Interviewer: The target is the antitoxin HicB from Sutterellaceae, and the binder is a nanobody, with each chain numbered sequentially from its first residue.
Target sequence: MFYGLKTEVVDGKVMCTCRDIPECVYDAPTVEEGEKFAAQAFPAALELFYRRKRAIIPLPSPLQEGEIPIRVPTRVQGKILLWNYMIENRYRLSDLSRLLNISATQVQRFVDLSKDGASMEAIDDALDVLGAHFTLTLQKR
Starting nanobody sequence: QVQLVETGGGLVQPGGSLRLSCTASGFPYSFNFMTWYRQAPGKQRELVAVIASRSDATNYTDSVRGRFTISRDNTKNMVYLQMNSLKPEDTAVYYCNVPFSSSWGQGTQVTVSS

Predicted starting complex, target first:
Amino acid sequence: MFYGLKTEVVDGKVMCTCRDIPECVYDAPTVEEGEKFAAQAFPAALELFYRRKRAIIPLPSPLQEGEIPIRVPTRVQGKILLWNYMIENRYRLSDLSRLLNISATQVQRFVDLSKDGASMEAIDDALDVLGAHFTLTLQKR
Amino acid sequence: QVQLVETGGGLVQPGGSLRLSCTASGFPYSFNFMTWYRQAPGKQRELVAVIASRSDATNYTDSVRGRFTISRDNTKNMVYLQMNSLKPEDTAVYYCNVPFSSSWGQGTQVTVSS
Repeated sequence: MFYGLKTEVVDGKVMCTCRDIPECVYDAPTVEEGEKFAAQAFPAALELFYRRKRAIIPLPSPLQEGEIPIRVPTRVQGKILLWNYMIENRYRLSDLSRLLNISATQVQRFVDLSKDGASMEAIDDALDVLGAHFTLTLQKR
Repeated sequence: QVQLVETGGGLVQPGGSLRLSCTASGFPYSFNFMTWYRQAPGKQRELVAVIASRSDATNYTDSVRGRFTISRDNTKNMVYLQMNSLKPEDTAVYYCNVPFSSSWGQGTQVTVSS
């Protein structure tokens, strides 16, 4: 899962934007620094402006020419897919807490993009009790 | 060094208002979204509000939605939290921050009491 980073030099700074995450706009001193920060900024914007709003998290559009591909960590990708599946199918976190017999605090770790914790296996097990599973595809760089 | 300075806290009666202010400096880049957190005694720090600078997008925790307003002045690098209709459960130390920062300011105390 790759989001496109757009960069533009404006007034001696690099303005960084993402088409799929309009709330995520920042300035960096260089393109390299802008790219490094995107790995933190994109999951943060998705958490703060989508998941915490109980909205569908926007998935990346196909990359356009000139965009820098920003890879979202696989575990964060898993959380995005679990969350969107739950929203689309009207599952609540309390349903998952009940089906997995775990605390509400533990269930938050499965969907909060800003928290470490839930393994890919745990996220797939959560999908299993909700009637879904991951399928994995390898993509060459 | 990263520096976060919160001001504007105080003692107020229930139903009253306060306006908090925040400055952030020492980051290697300009963040486009700033957050307010609060921590009551014996509780974990919780998100209160977030603002994105260019889209004017905001979000709030449910307990403050409709009472608190986050705003930003990018020319002054200032973020504000207007708190209206304050309740005793809003009593906490309020902090501003940016995503993924491990640095915290001293915060500003808000006490809502009759």
All structures here are models, and every effect on binding is a computed estimate, not a laboratory measurement. The first candidate carries A57->F, in CDR2. What does A57 do beforehand, and what follows?

Designer: In the starting design, which is our first working design, A57 packs against the target's F49. The mutation is predicted to be severely harmful, so the working design stays unchanged. The model finds no reliable placement for this candidate, which leaves no new contacts to read. Phenylalanine is far bulkier than alanine, so a lack of room beside F49 is a likely reason.

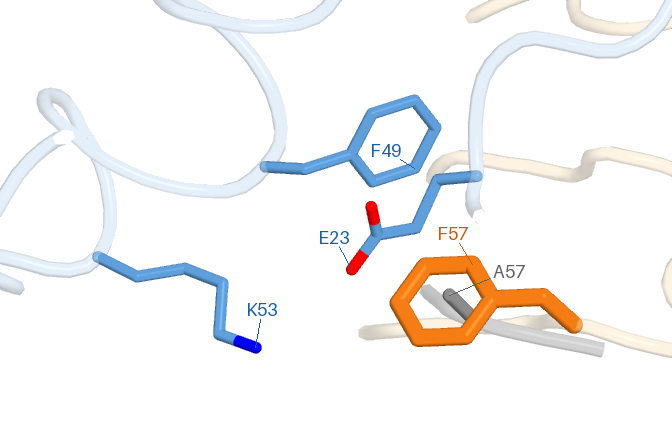
A57->F in close-up, with the old side chain gray, the new one orange and the target's E23, F49 and K53 blue. These views use one predicted model apiece and draw its polar contacts as dashes; some don't hold up in repeat predictions, and the text doesn't count them.

Interviewer: The next candidate has two mutations, P28->T in CDR1 and R54->I in CDR2. What do those residues touch?

Designer: P28 makes only slight contact with the target's P29, while the binder's R54 lies against the target's V25. Together, the mutations are predicted to impair binding badly, and neither is kept. Again the model can't place the binder with confidence. Nothing here separates the two changes, so neither can be blamed yet.

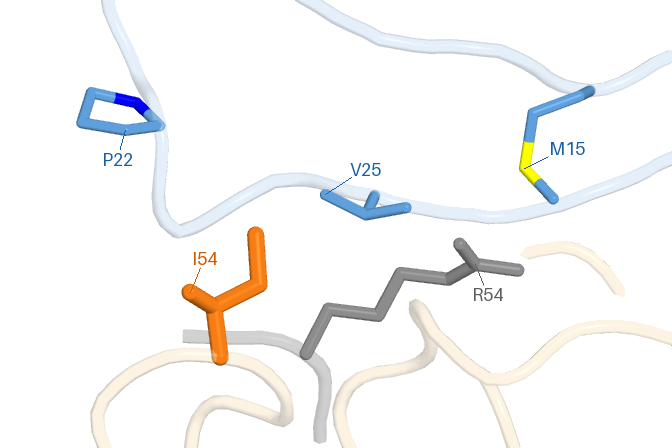
The R54->I change near the target's M15, P22 and V25.

Interviewer: Now R54->I by itself, with P28 left alone. The old contact is the same one, with V25. How does it do?

Designer: It is predicted to be harmful, though less drastically than the pair, and the working design keeps its arginine. The new isoleucine still packs on V25, so that contact can't explain the loss. What disappears is a positive charge, and the target has acidic residues nearby, E23 and D27, so charge may matter here. P28->T may have added to the pair's trouble, but it isn't tested alone.

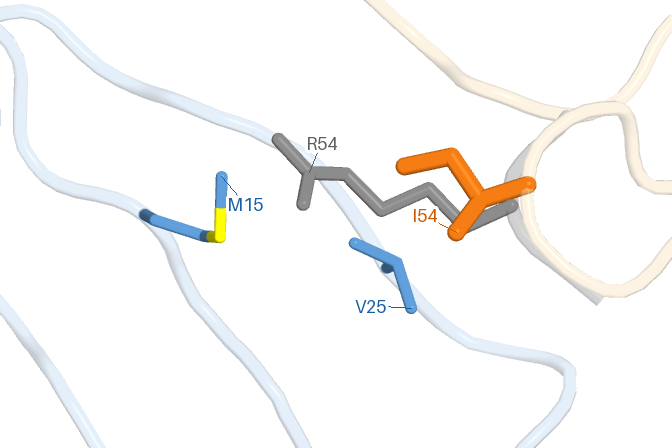
R54->I as a single change, beside the target's M15 and V25.

Interviewer: N59->R is next, at the end of CDR2. What is the asparagine doing?

Designer: Its side chain hydrogen-bonds to the backbone of the target's L48, and it also packs on the target's K53. Replacing it is predicted to be very harmful, so N59 stays. No trustworthy pose emerges. Arginine brings a positive charge towards the target's own K53, and repulsion is a plausible reason.

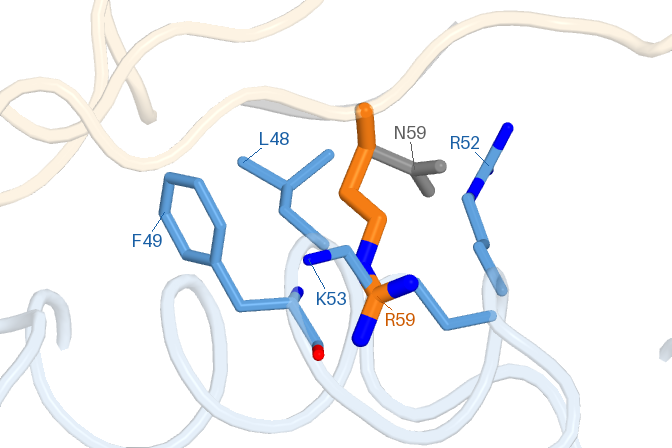
N59->R laid onto the earlier design's pose, with the target's L48, F49, R52 and K53.

Interviewer: Then S30->Q, in CDR1. Does S30 have much of a role?

Designer: Only a light one: it grazes the target's K13, Y26 and D27. The mutation is predicted to be harmless, with no real change in binding, and it isn't carried forward. In the model, residue 30 now forms a hydrogen bond with D27, backbone to backbone. Since that bond doesn't involve the glutamine side chain, the swap itself probably adds little.

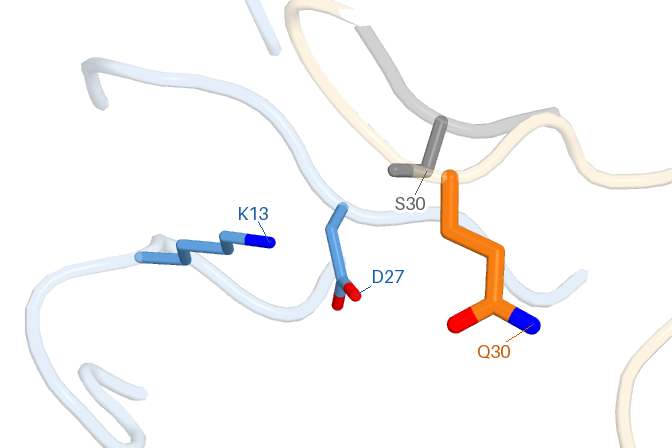
S30->Q near the target's K13 and D27.

Interviewer: One position earlier, Y29->K. What does the tyrosine contact?

Designer: It packs on the target's A28, P29 and F37, a largely greasy patch. Lysine there is predicted to impair binding severely, and the working design keeps Y29. The model has no dependable pose to offer. Probably the patch favors an aromatic ring over a flexible, charged chain.

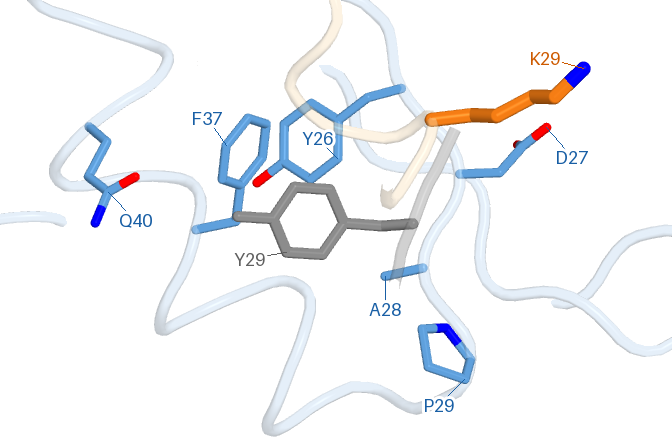
Y29->K laid onto the earlier design's pose, with the target's Y26, D27, A28, P29, F37 and Q40.

Interviewer: Over to CDR3, with F100->Q. Where does the phenylalanine sit?

Designer: Against the target's Q40 and A44. This mutation is predicted to improve binding by a large margin, and it becomes part of the working design. Q100 packs on the target's F37 instead, and the binder's N32 and P99 now reach F37 too. In exchange, F31 loses its contact with F37 and N32 its contact with V25. This reshuffling doesn't explain so large a gain.

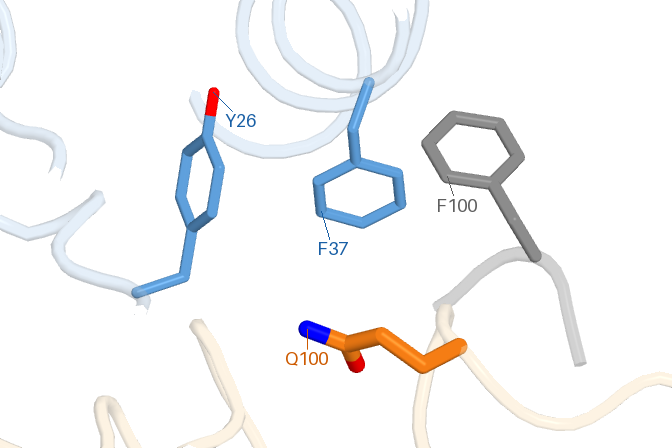
F100->Q, with the old binder laid onto the new pose, near the target's Y26 and F37.

Interviewer: With Q100 in place, the next candidate returns to position 59 with N59->L. Are the asparagine's contacts as before?

Designer: Yes, the hydrogen bond to the L48 backbone and the packing on K53 are both there. Leucine is predicted to be strongly harmful, and N59 is retained. Once more, the model yields no firm pose. Leucine has no charge, so repulsion can't be the whole story at this position. Its side chain can't hydrogen-bond either, and losing asparagine's bond is the likelier cause here.

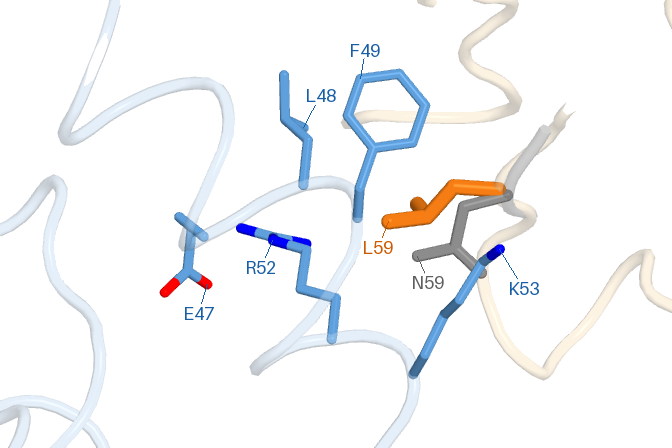
N59->L laid onto the earlier design's pose, with the target's E47, L48, F49, R52 and K53.

Interviewer: A52->N, also in CDR2. What does the alanine touch in the current model?

Designer: It packs on the target's E23. The mutation is predicted to be helpful, a clear step up, and the working design now carries N52 along with Q100. The asparagine side chain hydrogen-bonds to the backbone of E23 and packs on F49. The binder's R54 loses a salt bridge with the target's D27 in the same model, so the gain comes despite that. The new polar contact is a reasonable explanation.

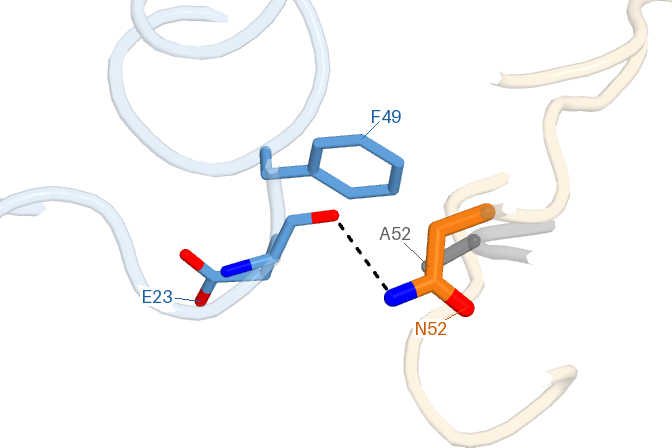
A52->N beside the target's E23 and F49.

Interviewer: The following candidate pairs S53->T with A57->F. What are those two residues doing now?

Designer: The S53 side chain hydrogen-bonds to the backbone of the target's V25, and A57 packs on E23 and F49. The pair is predicted to be severely harmful, and neither mutation is adopted. The model can't settle on a pose, and this candidate alone can't say which change is responsible.

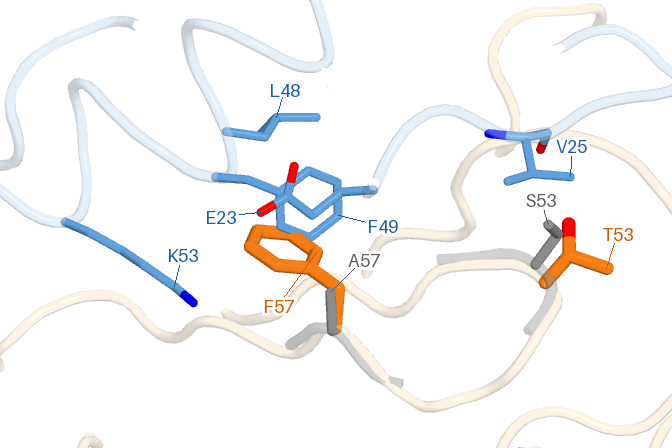
S53->T and A57->F laid onto the earlier design's pose, with the target's E23, V25, L48, F49 and K53.

Interviewer: So A57->F alone, on this same working design, where A57 touches E23 and F49?

Designer: That single change is predicted to impair binding just as drastically, and A57 stays. There is no confident placement here either. A57->F is therefore enough to spoil the pair, while the effect of S53->T remains unknown. Excess bulk is still the simplest explanation.

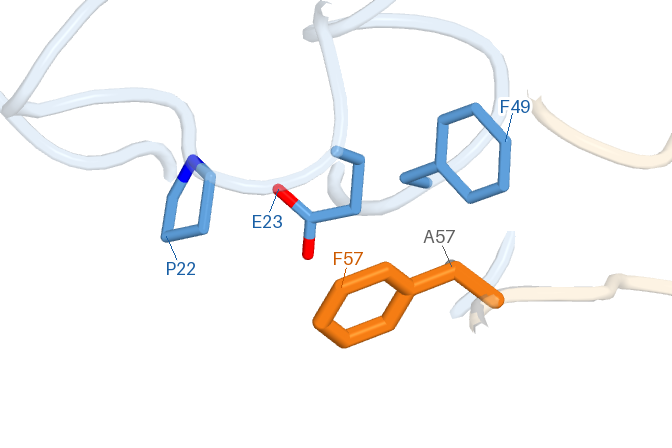
A57->F near the target's P22, E23 and F49.

Interviewer: R54->I also comes back, now with N52 and Q100 present. Is the arginine still against V25?

Designer: It is. Here the mutation is predicted to be strongly harmful, worse than in the starting design, so R54 remains. This time the model gives no reliable pose. Loss of the positive charge near D27 and E23 fits both results, though the contacts don't prove it.

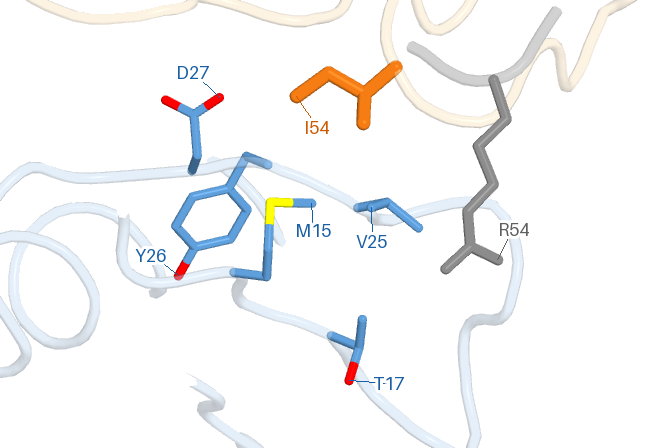
R54->I with the target's M15, T17, V25, Y26 and D27.

Interviewer: Next, F33->Y in CDR1 together with P99->Y in CDR3. What do the old residues contact?

Designer: F33 packs on the target's A44, A45, L48 and F49, while P99 only brushes F37 and Q40. The pair is predicted to be harmless, about level with the working design, and isn't taken up. Y33 keeps all its packing and adds a side-chain hydrogen bond to the backbone of A41, and Y99 packs on A44 and L48. Meanwhile, Y29, L47 and Q100 each lose a contact, which may offset those gains.

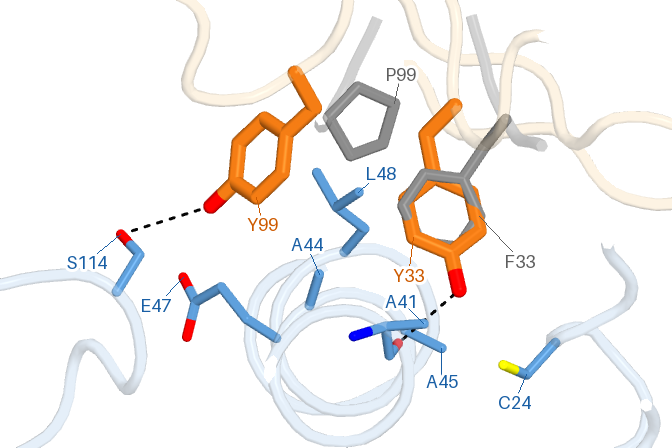
F33->Y and P99->Y with the target's C24, A41, A44, A45, E47, L48 and S114.

Interviewer: And F33->Y without the change at P99? F33 starts from the same four contacts.

Designer: On its own it makes no real difference to predicted binding, and F33 is kept. Tyrosine holds the original packing, adds contacts with C24 and A41, and hydrogen-bonds to the A41 backbone. The two residues differ by one hydroxyl group, so the shared aromatic ring probably does most of the work.

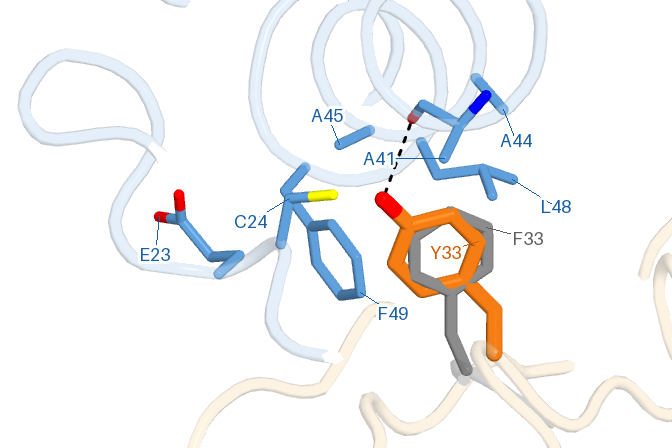
F33->Y alone, with the target's E23, C24, A41, A44, A45, L48 and F49.

Interviewer: F33->Y then appears with A57->F. The old contacts are F33's helix packing and A57's touch on E23 and F49. What happens?

Designer: The combination is predicted to be severely harmful, and the working design doesn't change. No usable pose comes out. On this same background F33->Y is harmless alone and A57->F is ruinous alone, so the larger residue at 57 is enough to account for the result.

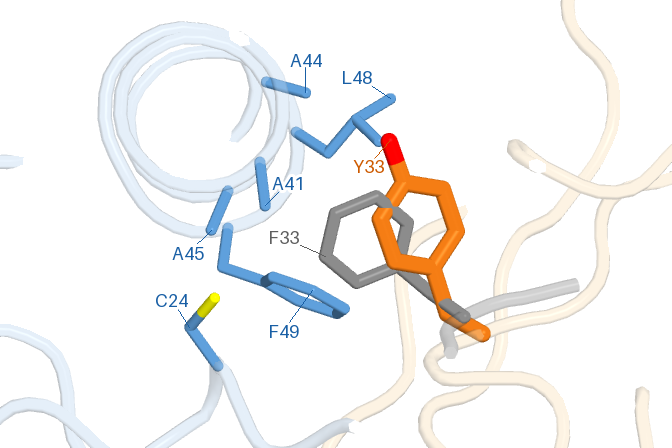
F33->Y laid onto the earlier design's pose, with the target's C24, A41, A44, A45, L48 and F49.

Interviewer: Another pair: S30->G and P99->Y. What are S30 and P99 doing beforehand?

Designer: S30 makes a hydrogen bond to the target's D27 through its backbone, and P99 just skims F37 and Q40. Together, the mutations are predicted to improve binding clearly, and both join the working design. G30 hardly meets D27, while Y99 packs on A44, L48 and S114 and hydrogen-bonds to S114. Y29 also gains contact with E33 and F37. The new tyrosine contacts may help, but the credit can't be divided between the two changes.

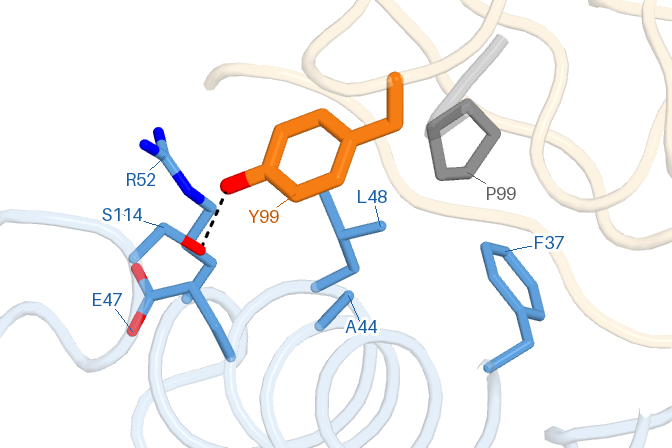
P99->Y with the target's F37, A44, E47, L48, R52 and S114.

Interviewer: The next candidate combines R54->I with Y99->L. R54 still packs on V25, and Y99 has the contacts you just described. The outcome?

Designer: The pair is predicted to be harmful, and neither mutation is kept. I54 packs on V25 and Y26, and L99 on F37, A41 and A44, but the bond to S114 is gone and Y29 loses E33 and F37. Several new hydrogen bonds elsewhere don't rescue it. R54->I is harmful alone in earlier designs, so the share due to Y99->L is uncertain.

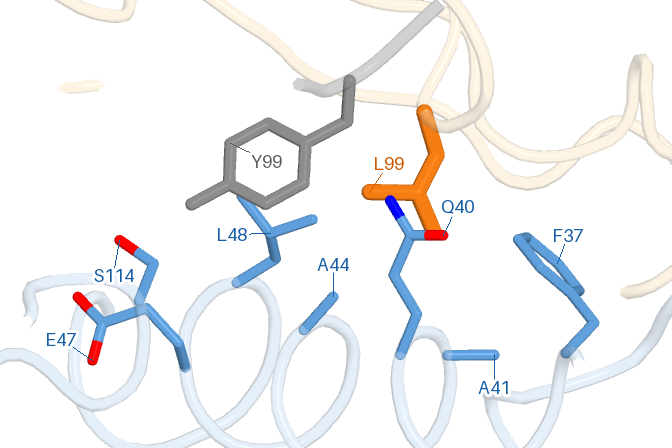
Y99->L with the target's F37, Q40, A41, A44, E47, L48 and S114.

Interviewer: Which design stands as the best, then?

Designer: The one with S30->G, A52->N, P99->Y and F100->Q, which is predicted to bind far better than the start.
Best design sequence: QVQLVETGGGLVQPGGSLRLSCTASGFPYGFNFMTWYRQAPGKQRELVAVINSRSDATNYTDSVRGRFTISRDNTKNMVYLQMNSLKPEDTAVYYCNVYQSSSWGQGTQVTVSS

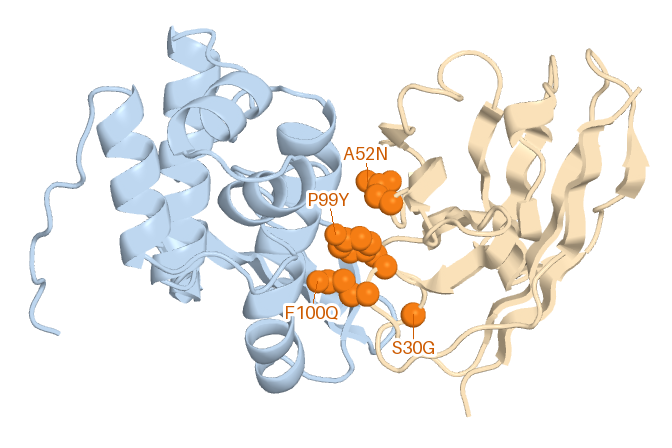
The whole complex, target pale blue and binder pale orange, with side chains that differ from the start as orange spheres.

Interviewer: What does this target want from a binder?

Designer: The predictions favor aromatic side chains at 29 and 33, facing the target's greasy helix surface and the A28-P29 stretch. At 33, phenylalanine and tyrosine do equally well; at 29, lysine is to be avoided. CDR2 wants small or polar, hydrogen-bonding residues: asparagine at 52 for the E23 backbone, asparagine at 59 for the L48 backbone, and alanine at 57, where phenylalanine fails every time. Arginine is favored at 54, since isoleucine never helps, even when it keeps the V25 contact. In CDR3, glutamine is strongly preferred to phenylalanine at 100. Tyrosine at 99 looks promising for reaching S114, but its benefit is only seen alongside S30->G, so it stays tentative.